Q: The target is a helix-turn-helix transcriptional regulator from Raoultella, and the binder is an antibody Fv.

Target sequence: MGYMIKSDYHLPPLVFTAQEINALTLGLSWVCHNTDADFKRIAKSTLAKIHSVTPDKLKEHIEYQSLLTGPGERDEAFFPELRHAINHRHKVQIAYCAKNERRSSRVIWPVALVYMEECWLLAGWCELRKDFRHFRTDRIIQIALLADKYNESRIGLLRKWRAQKGLRLDDEY

Starting heavy and light chains: VH: QVQLLQSGAELVRPGSSVKISCKASGYTFTDYNMHWVKQRPGQGLEWIGQISPDDGVTHYNGNFRDKATLTADKSSSTAYMHLSSLTSEDSAVYFCARGDLENGDLDYWGQGTLVTVSA VL: DIQMTQSPASLSVSVGETVTITCRASENIAFFLIWYQQKQGKSPQLLVYAADELADGVPSRFSGSGSGTQYSLKINSLQSEDFGSYYCQHFFGGSLTFGAGTKLEIK

Computed backbone of the complex, before any changes:
């Protein structure tokens, strides 16, 4: 059973080991350092919830481990809009400026935001190329969420992307 | 030499329909989008929509979504626009224009097709 | 929908003068601003794309500029063949919209 969280749904009580708390704290600290302000706020709230339900002898794993990642350098102005488009299957028009300064427009069916060592990538079906493409988010000049939605399910489109050109995510949730 | 040759003028009655053709030559038909533009007498230009001839995918101006239907025939390198339920407001010159896939500019235009809807 | 406000609606000028036509978008359209020339009874012809790139065969007396929401077309040393109508166009936000046009007439 996967998680399908509505605004009023609460998870049942969970029990974590110290090492599980360490992993969660590291992950949430990474989100705090590497995502947009809205998602950073969500990560801080989540960390506070975990801290509040953690036994006192284990709280030190949260308090002394929260800064294992350095400050993020990737401040992406379009992340809330892109996350919204992915979640609601909106087509997105992007104004893109490639490394060689070539300017172009693309209509994308977005499926994922992918963290890479040098940049974030927007992965999606490109209507122009009739293929899956990856766009560095730091090269996007502007986006527009279109009223049009693509007809495929996001999960189905994501599965196609993974099979053709996407990252191998066999070991990831 | 890129050319877009449109079908001839049409005189039609209110409530009827018309189909305008745009035959492309001098380039690979499937490498560009085809756009349609309306110009009423004394008025400016109004975009109707576009079609990708390769796969038939269309995008329409919302004002024309129930008015215009765009199709393309790869074998004849011809794009078509079907206008339905005609009224006097549809009397105009209609252009086809080849669209750059990346920057949205319309670099070659047909000669225009005059449609007159006579009450 | 993104609205385009083109000004002026008409200009009466002499050969040799310098003309500037402006186009304002209701929203940021990045660099997706295009200019066309339409002579009486003819199809439009592409002049400028991507705000500032001249189309092939367009004389260097034409230039485009601008960013964000405000764009301009400048014609230096106007020639007799430059009279006609000029339209801006955006290509952003799921639609393609033209400005209302500028009629350039001999004074």
């Amino acid at each position: 059973m996967g998680y399908m969280i509505k605004s009023d749904y609460h998870l049942p009580p969970l029990v974590f080991t110290a090492q599980e708390i360490n992993a969660l704290t590291l992950g949430l600290s990474w989100v705090c350092h590497n995502t947009d302000a809205d998602f950073k706020r969500i990560a801080k709230s989540t960390l506070a919830k975990i801290h509040s339900v953690t036994p006192d002898k284990l709280k030190e794993h949260i308090e002394y481990q929260s800064l294992l990642t350095g400050p993020g350098e990737r401040d992406e102005a379009f992340f809330p809009e892109l996350r919204h488009a992915i979640n609601h299957r909106h087509k997105v028009q992007i104004a893109y400026c490639a490394k060689n300064e070539r300017r172009s427009s693309r209509v994308i069916w977005p499926v994922a935001l992918v963290y890479m060592e040098e940049c974030w990538l927007l992965a999606g079906w490109c209507e122009l190329r009739k293929d899956f493409r990856h766009f560095r988010t730091d090269r996007i000049i502007q986006i527009a969420l279109l009223a049009d939605k693509y007809n495929e399910s996001r999960i189905g489109l994501l599965r196609k992307w993974r099979a053709q050109k996407g990252l191998r995510l066999d070991d990831e949730y | 030499q890129v050319q877009l040759l449109q079908s001839g003028a049409e005189l039609v009655r209110p409530g009827s329909s018309v189909k305008i053709s745009c035959k492309a030559s001098g380039y690979t038909f499937t490498d560009y989008n085809m756009h349609w533009v309306k110009q009423r007498p004394g008025q400016g230009l109004e975009w109707i929509g576009q079609i990708s001839p390769d796969d038939g995918v269309t995008h329409y101006n919302g004002n024309f979504r129930d008015k215009a239907t765009l199709t393309a025939d790869k074998s004849s390198s011809t794009a078509y626009m079907h206008l339905s339920s005609l009224t006097s407001e549809d009397s105009a010159v209609y252009f086809c224009a080849r669209g750059d896939l990346e920057n949205g500019d319309l670099d070659y235009w047909g000669q225009g097709t005059l449609v007159t809807v006579s009450a | 929908d993104i609205q385009m406000t083109q000004s002026p609606a008409s200009l009466s000028v002499s050969v040799g003068e310098t003309v500037t036509i402006t186009c304002r978008a209701s929203e940021n359209i990045a660099f997706f601003l295009i200019w066309y020339q339409q002579k009486q009874g003819k199809s439009p012809q592409l002049l400028v794309y991507a705000a500032d790139e001249l189309a092939d065969g367009v004389p260097s007396r034409f230039s485009g500029s601008g960013s964000g929401t405000q764009y301009s077309l400048k014609i230096n040393s106007l020639q007799s063949e430059d009279f006609g109508s000029y339209y801006c166009q955006h290509f952003f936000g799921g639609s393609l919209t033209f400005g209302a046009g500028t009629k350039l007439e001999i004074k």

How does this design sit on the target?

A: It has no reliable predicted placement. All structures and binding effects here are computed, so experiments might show something different. Residues are numbered sequentially along each chain, not by an antibody scheme.

Q: The first step pairs heavy E102Y with light G94L. Is that predicted to improve on the start?

A: No, it is a predicted setback. CDR-H3 trades an acid for an aromatic ring, and CDR-L3 trades a flexible glycine for leucine. Neither design docks convincingly, so contacts cannot explain the result.

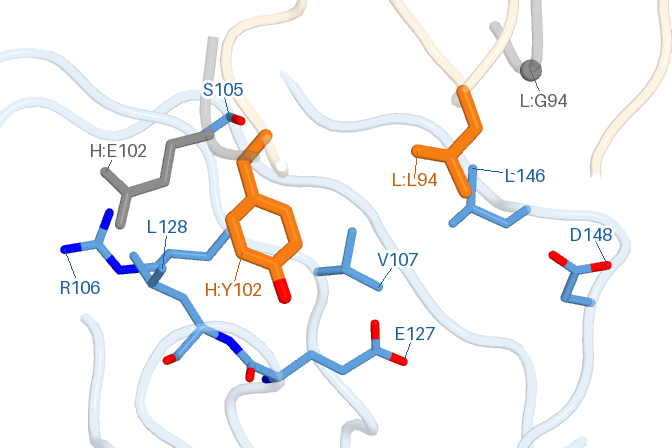
Heavy E102Y and light G94L near target R106, L128 and L146, with the old binder laid onto the new pose (old side chains gray, new orange, target residues blue). Here and below, any dashes link polar atoms that lie close in one sampled model; a bond that most other predictions lack is treated as absent in the text.

Q: Would heavy S52V with light F32Y be a gain or a loss for binding?

A: A predicted loss. CDR-H2 gives up a hydroxyl and CDR-L1 acquires one, but the placement stays uncertain, and so does the cause.

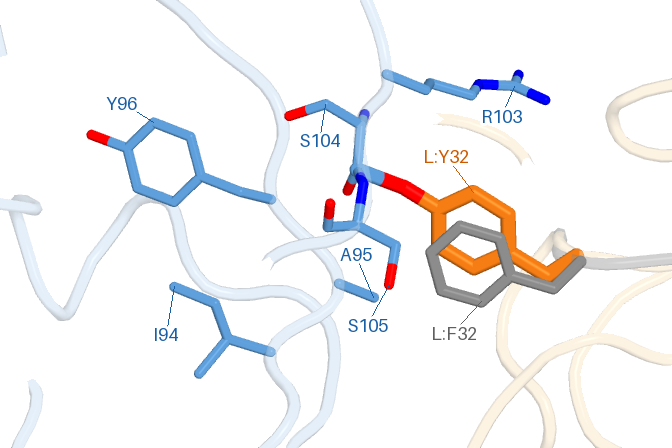
Light F32Y beside target A95, S104 and S105.

Q: Would light F31Y with light F91M make the binder better?

A: Probably not; it looks worse. A CDR-L1 ring becomes more polar and a CDR-L3 ring becomes a flexible chain, with no trustworthy contacts to interpret.

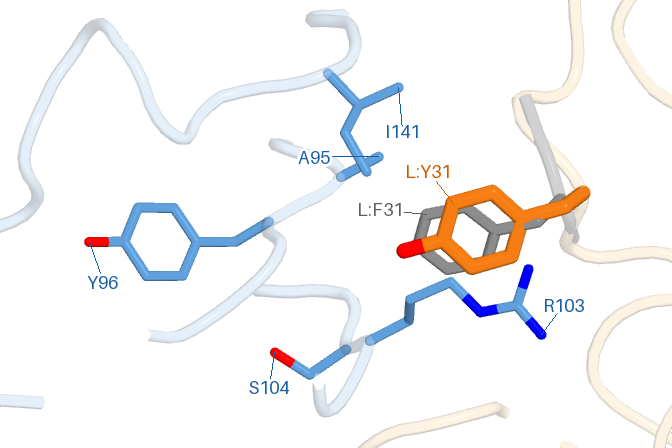
Light F31Y beside target A95, Y96 and R103.

Q: Is light F92R with light G93A expected to be affinity-enhancing, affinity-reducing or neutral?

A: Affinity-reducing, by prediction. CDR-L3 takes on a positive charge and loses some backbone freedom, still without a settled position. The start remains the current lead.

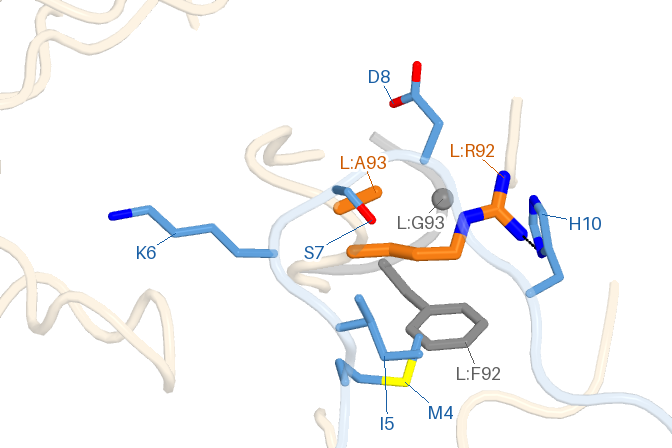
Light F92R and G93A near target K6, S7 and D8, with the old binder laid onto the new pose.

Q: Is light D52E with light F91T predicted to improve on the current lead?

A: Yes, a predicted improvement, and both replacements carry forward. A credible pose emerges, with a backbone hydrogen bond from light T91 in CDR-L3 to target Q93. Light E52 in CDR-L2 has no consistent partner. Removing the bulky ring may let CDR-L3 settle against the target's strands, but neither replacement can be credited separately.

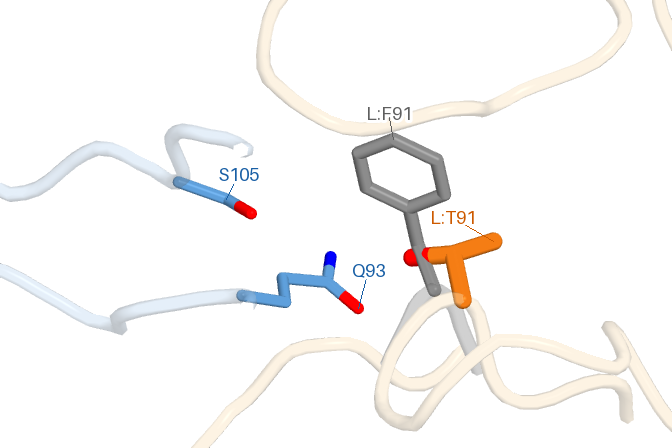
Light F91T beside target Q93 and S105.

Q: Would light A30G be a gain or a loss?

A: A loss in modelled binding. This CDR-L1 alanine only grazes target A95, I141 and Q142, yet with glycine the placement becomes doubtful. Such faint contacts explain little.

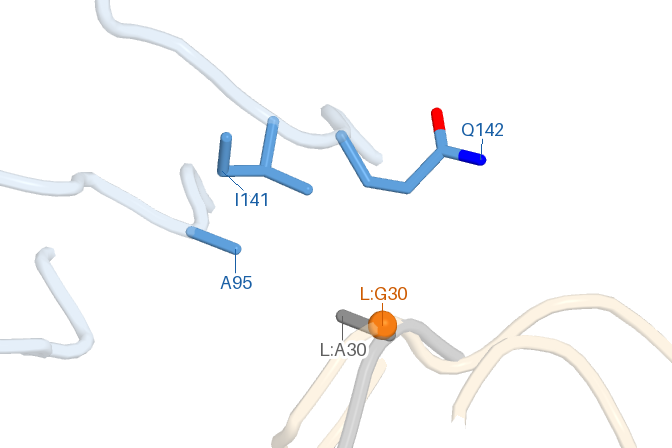
Light A30G beside target A95, I141 and Q142.

Q: Would light G93Q make the binder better?

A: Probably not; it looks far worse. The glycine's backbone hydrogen-bonds to target Q93, and with glutamine no dependable pose remains. The loop may need a shape or a close approach that a side chain hinders.

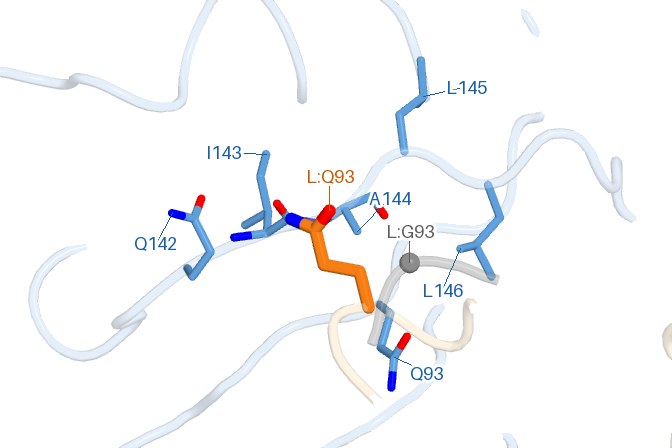
Light G93Q laid onto the earlier design's pose, near target Q93, A144 and L146.

Q: How would you classify heavy V57L with heavy L101I?

A: Neutral for predicted affinity, so neither is kept. In CDR-H2, valine brushes target K91 and E127, while the longer leucine rests against E127. In CDR-H3, leucine and isoleucine both lie against target L128. These conservative hydrophobic swaps seem tolerated, without a net benefit.

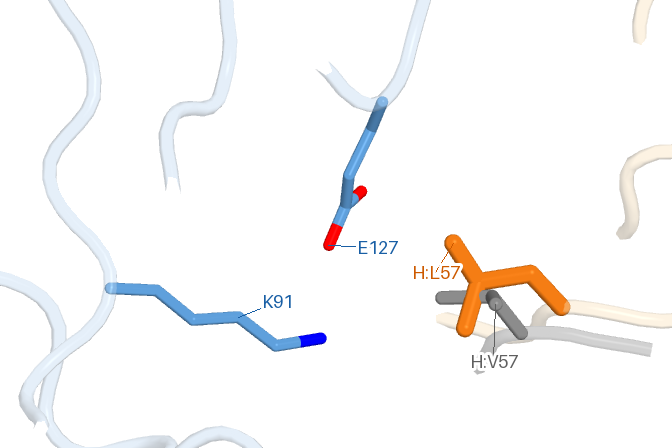
Heavy V57L beside target K91 and E127.

Q: Is light T91S predicted to be an improvement?

A: No, a predicted step backward. Threonine's backbone bonds to target Q93, whereas the serine variant cannot be placed reliably. Serine keeps the hydroxyl, so threonine's branching methyl may help shape the loop.

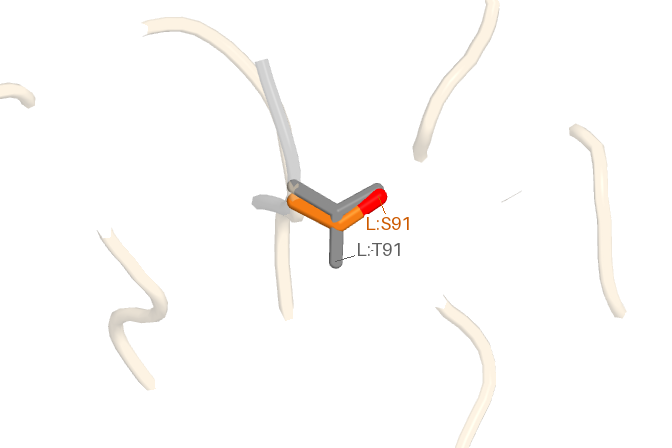
Light T91S, with no target residue close enough to draw.

Q: Would light N28Q with light F92Y be a gain or a loss?

A: A large predicted loss. Light N28 leans on target Q142, and light F92 covers target Q93, I94, A95, Q142, I143 and A144. Afterward the pose is unresolved. A hydroxyl may be hard to bury in that patch, though the longer glutamine could also be responsible.

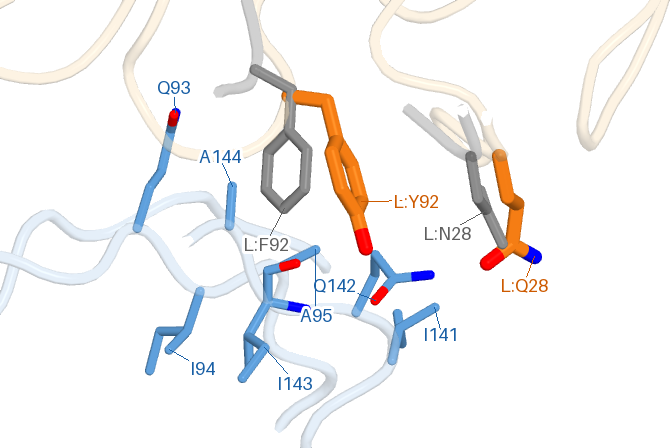
Light F92Y and N28Q laid onto the earlier design's pose, near target Q93, Q142 and A144.

Q: Would light T91A with light G93N make the binder better?

A: Probably not; it looks much worse. Both original residues hold target Q93 through their backbones, and the variant has no clear placement. This fits the earlier single replacements at these positions: side chains can matter to backbone bonds, presumably by setting loop shape.

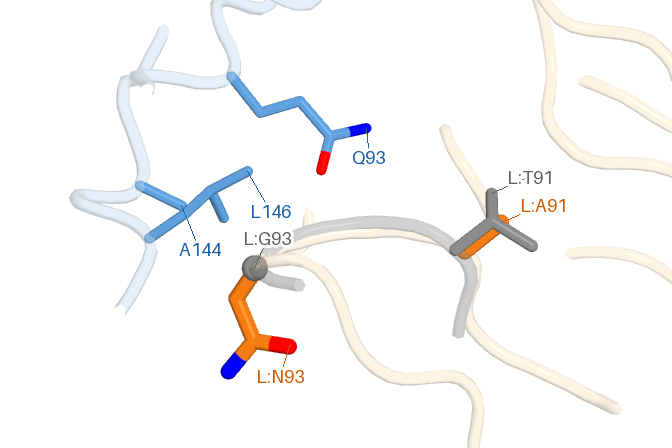
Light G93N and T91A near target Q93, A144 and L146.

Q: Is light F32L affinity-enhancing, affinity-reducing or neutral?

A: Strongly affinity-enhancing in the prediction, and it becomes the current lead. Phenylalanine lies against target A95, S104 and S105, while leucine keeps only S105. However, neighboring light F31 now packs against target A95 and S104, and heavy N103 hydrogen-bonds to the backbone of target S105. Heavy D54 and D55 lose their packing with target K130, as does heavy H59 with target K91. The smaller side chain seems to let the binder reseat along the strands.

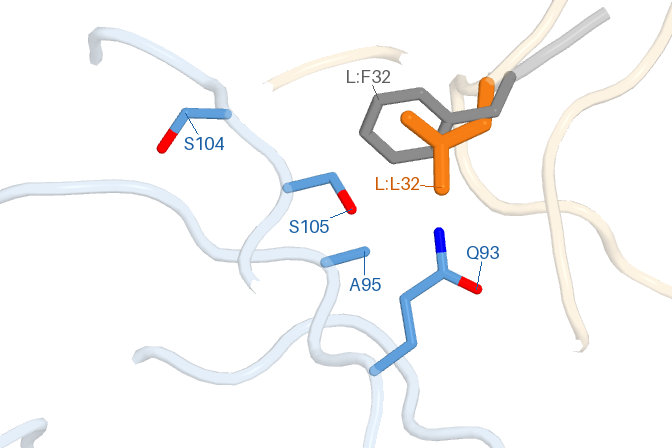
Light F32L beside target A95, S104 and S105.

Q: Is light F31M predicted to improve on that?

A: No, it is predicted to be far worse. The ring spans target A95, R103, S104 and I141, whereas methionine merely skims R103. Target R103 loses its backbone hydrogen bond from light A50 and its salt bridge with light E52, and heavy N103 releases target S105. The earlier heavy-chain packing with target K130 and K91 returns, suggesting that the flat ring anchors the newer seating.

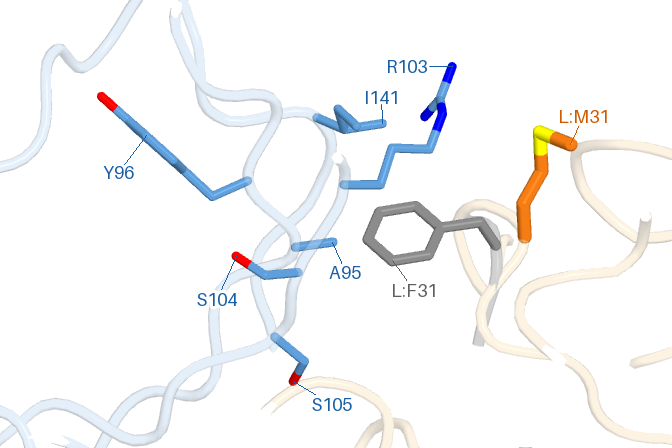
Light F31M among target A95, R103, S104 and I141.

Q: Would light A30G with light A50V be a gain or a loss?

A: A predicted gain, and both carry forward. Light V50 keeps the backbone bond to target R103 and adds packing against it, plausibly because valine suits arginine's long hydrocarbon stem. Light G30 still grazes target I141 and Q142, but no longer A95.

Elsewhere, light N28 gains a backbone bond to target Q142, light F31 reaches target Y96, and light L32 reaches target A95. Heavy E102 loses a backbone bond with target S105, and light F92 leaves target Q93. Light A30G alone ranks worse in an earlier design, but A50V never appears alone, so the credit stays with the pair.

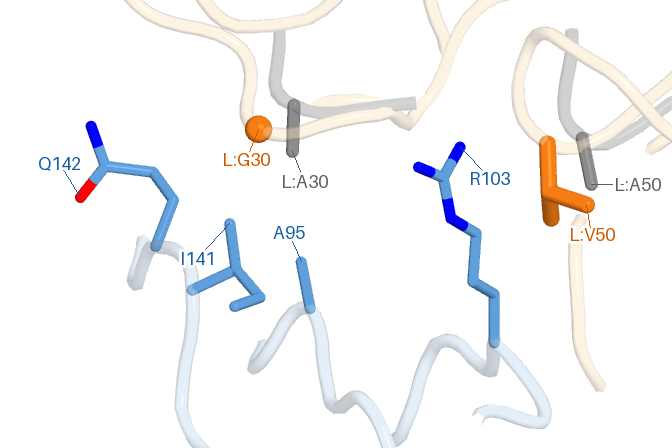
Light A30G and A50V near target R103, I141 and Q142.

Q: Would heavy L101Q with heavy G104L make the binder better?

A: Probably not; it looks unchanged, and the current lead stays. Heavy position 101 only brushes target L128 with either side chain. Heavy G104 has no lasting contact, and leucine there just reaches target Q93 and S105. Both positions appear peripheral.

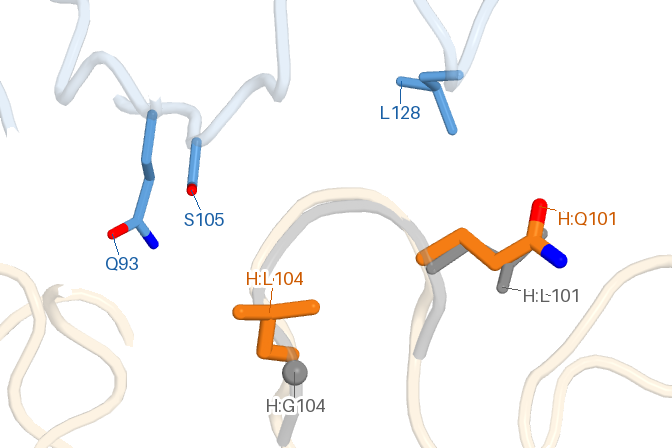
Heavy L101Q and G104L near target Q93, S105 and L128.

Q: How would you classify light F31Y on its own?

A: Affinity-reducing, by prediction, so it is not kept. Tyrosine retains packing with target A95, R103 and I141, but trades packing against Y96 and S104 for hydrogen bonds to their backbones. Heavy L101 also settles against target L128. The new bonds may not repay the lost packing and the cost of stripping water from the hydroxyl.

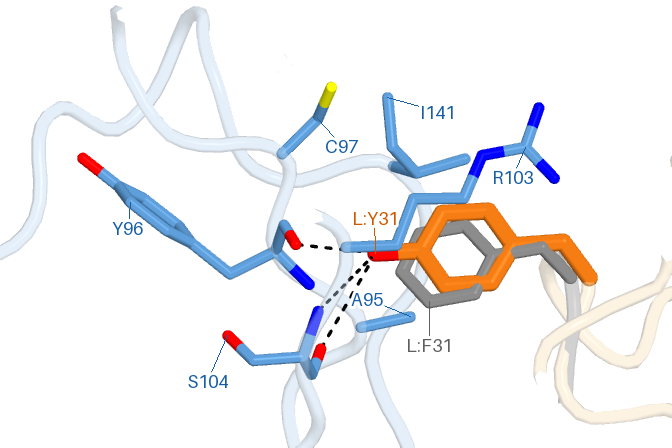
Light F31Y among target A95, Y96, R103 and S104.

Q: Which design is best overall?

A: The one with light A30G, F32L, A50V, D52E and F91T, and an unchanged heavy chain. It ranks far above the start, with moderate confidence in its predicted interface.

Its sequences are: VH: QVQLLQSGAELVRPGSSVKISCKASGYTFTDYNMHWVKQRPGQGLEWIGQISPDDGVTHYNGNFRDKATLTADKSSSTAYMHLSSLTSEDSAVYFCARGDLENGDLDYWGQGTLVTVSA VL: DIQMTQSPASLSVSVGETVTITCRASENIGFLLIWYQQKQGKSPQLLVYVAEELADGVPSRFSGSGSGTQYSLKINSLQSEDFGSYYCQHTFGGSLTFGAGTKLEIK

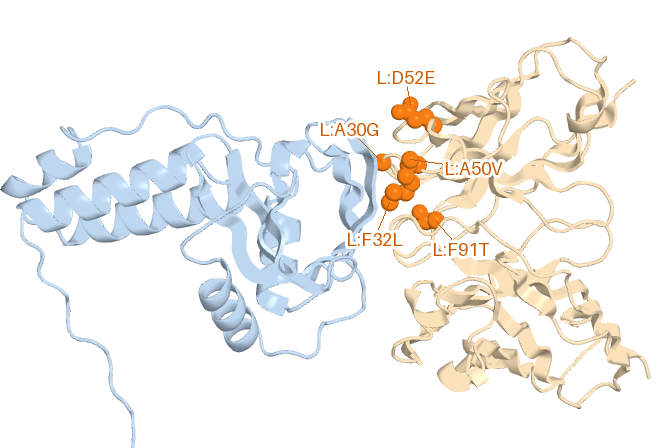
The final complex, with the target pale blue, the binder pale orange and side chains that differ from the start as orange spheres.

Q: What does this target want from a binder?

A: The predictions favor light-chain loops fitted closely to its strands. Phenylalanine at light 31 covers target A95, Y96, R103, S104 and I141, helped by the smaller leucine at light 32. Another phenylalanine at light 92 lies over target Q142 to A144, with light N28 also holding Q142. Threonine at light 91 and glycine at light 93 present their backbones to target Q93.

Acidic side chains meet the target's basic ones: light E52 pairs with R103, which light V50 also holds, heavy E102 with R102 and R106, and heavy D54 with K130. Heavy N103 and H59 add hydrogen bonds to target S105 and D148, respectively.

The predictions disfavor methionine or tyrosine at light 31, a bulky ring at light 32, trimming the threonine at light 91, and adding a side chain at light 93. Extra hydrogen bonds alone are no guarantee, and a residue that touches less can be preferable when its neighbors then fit better.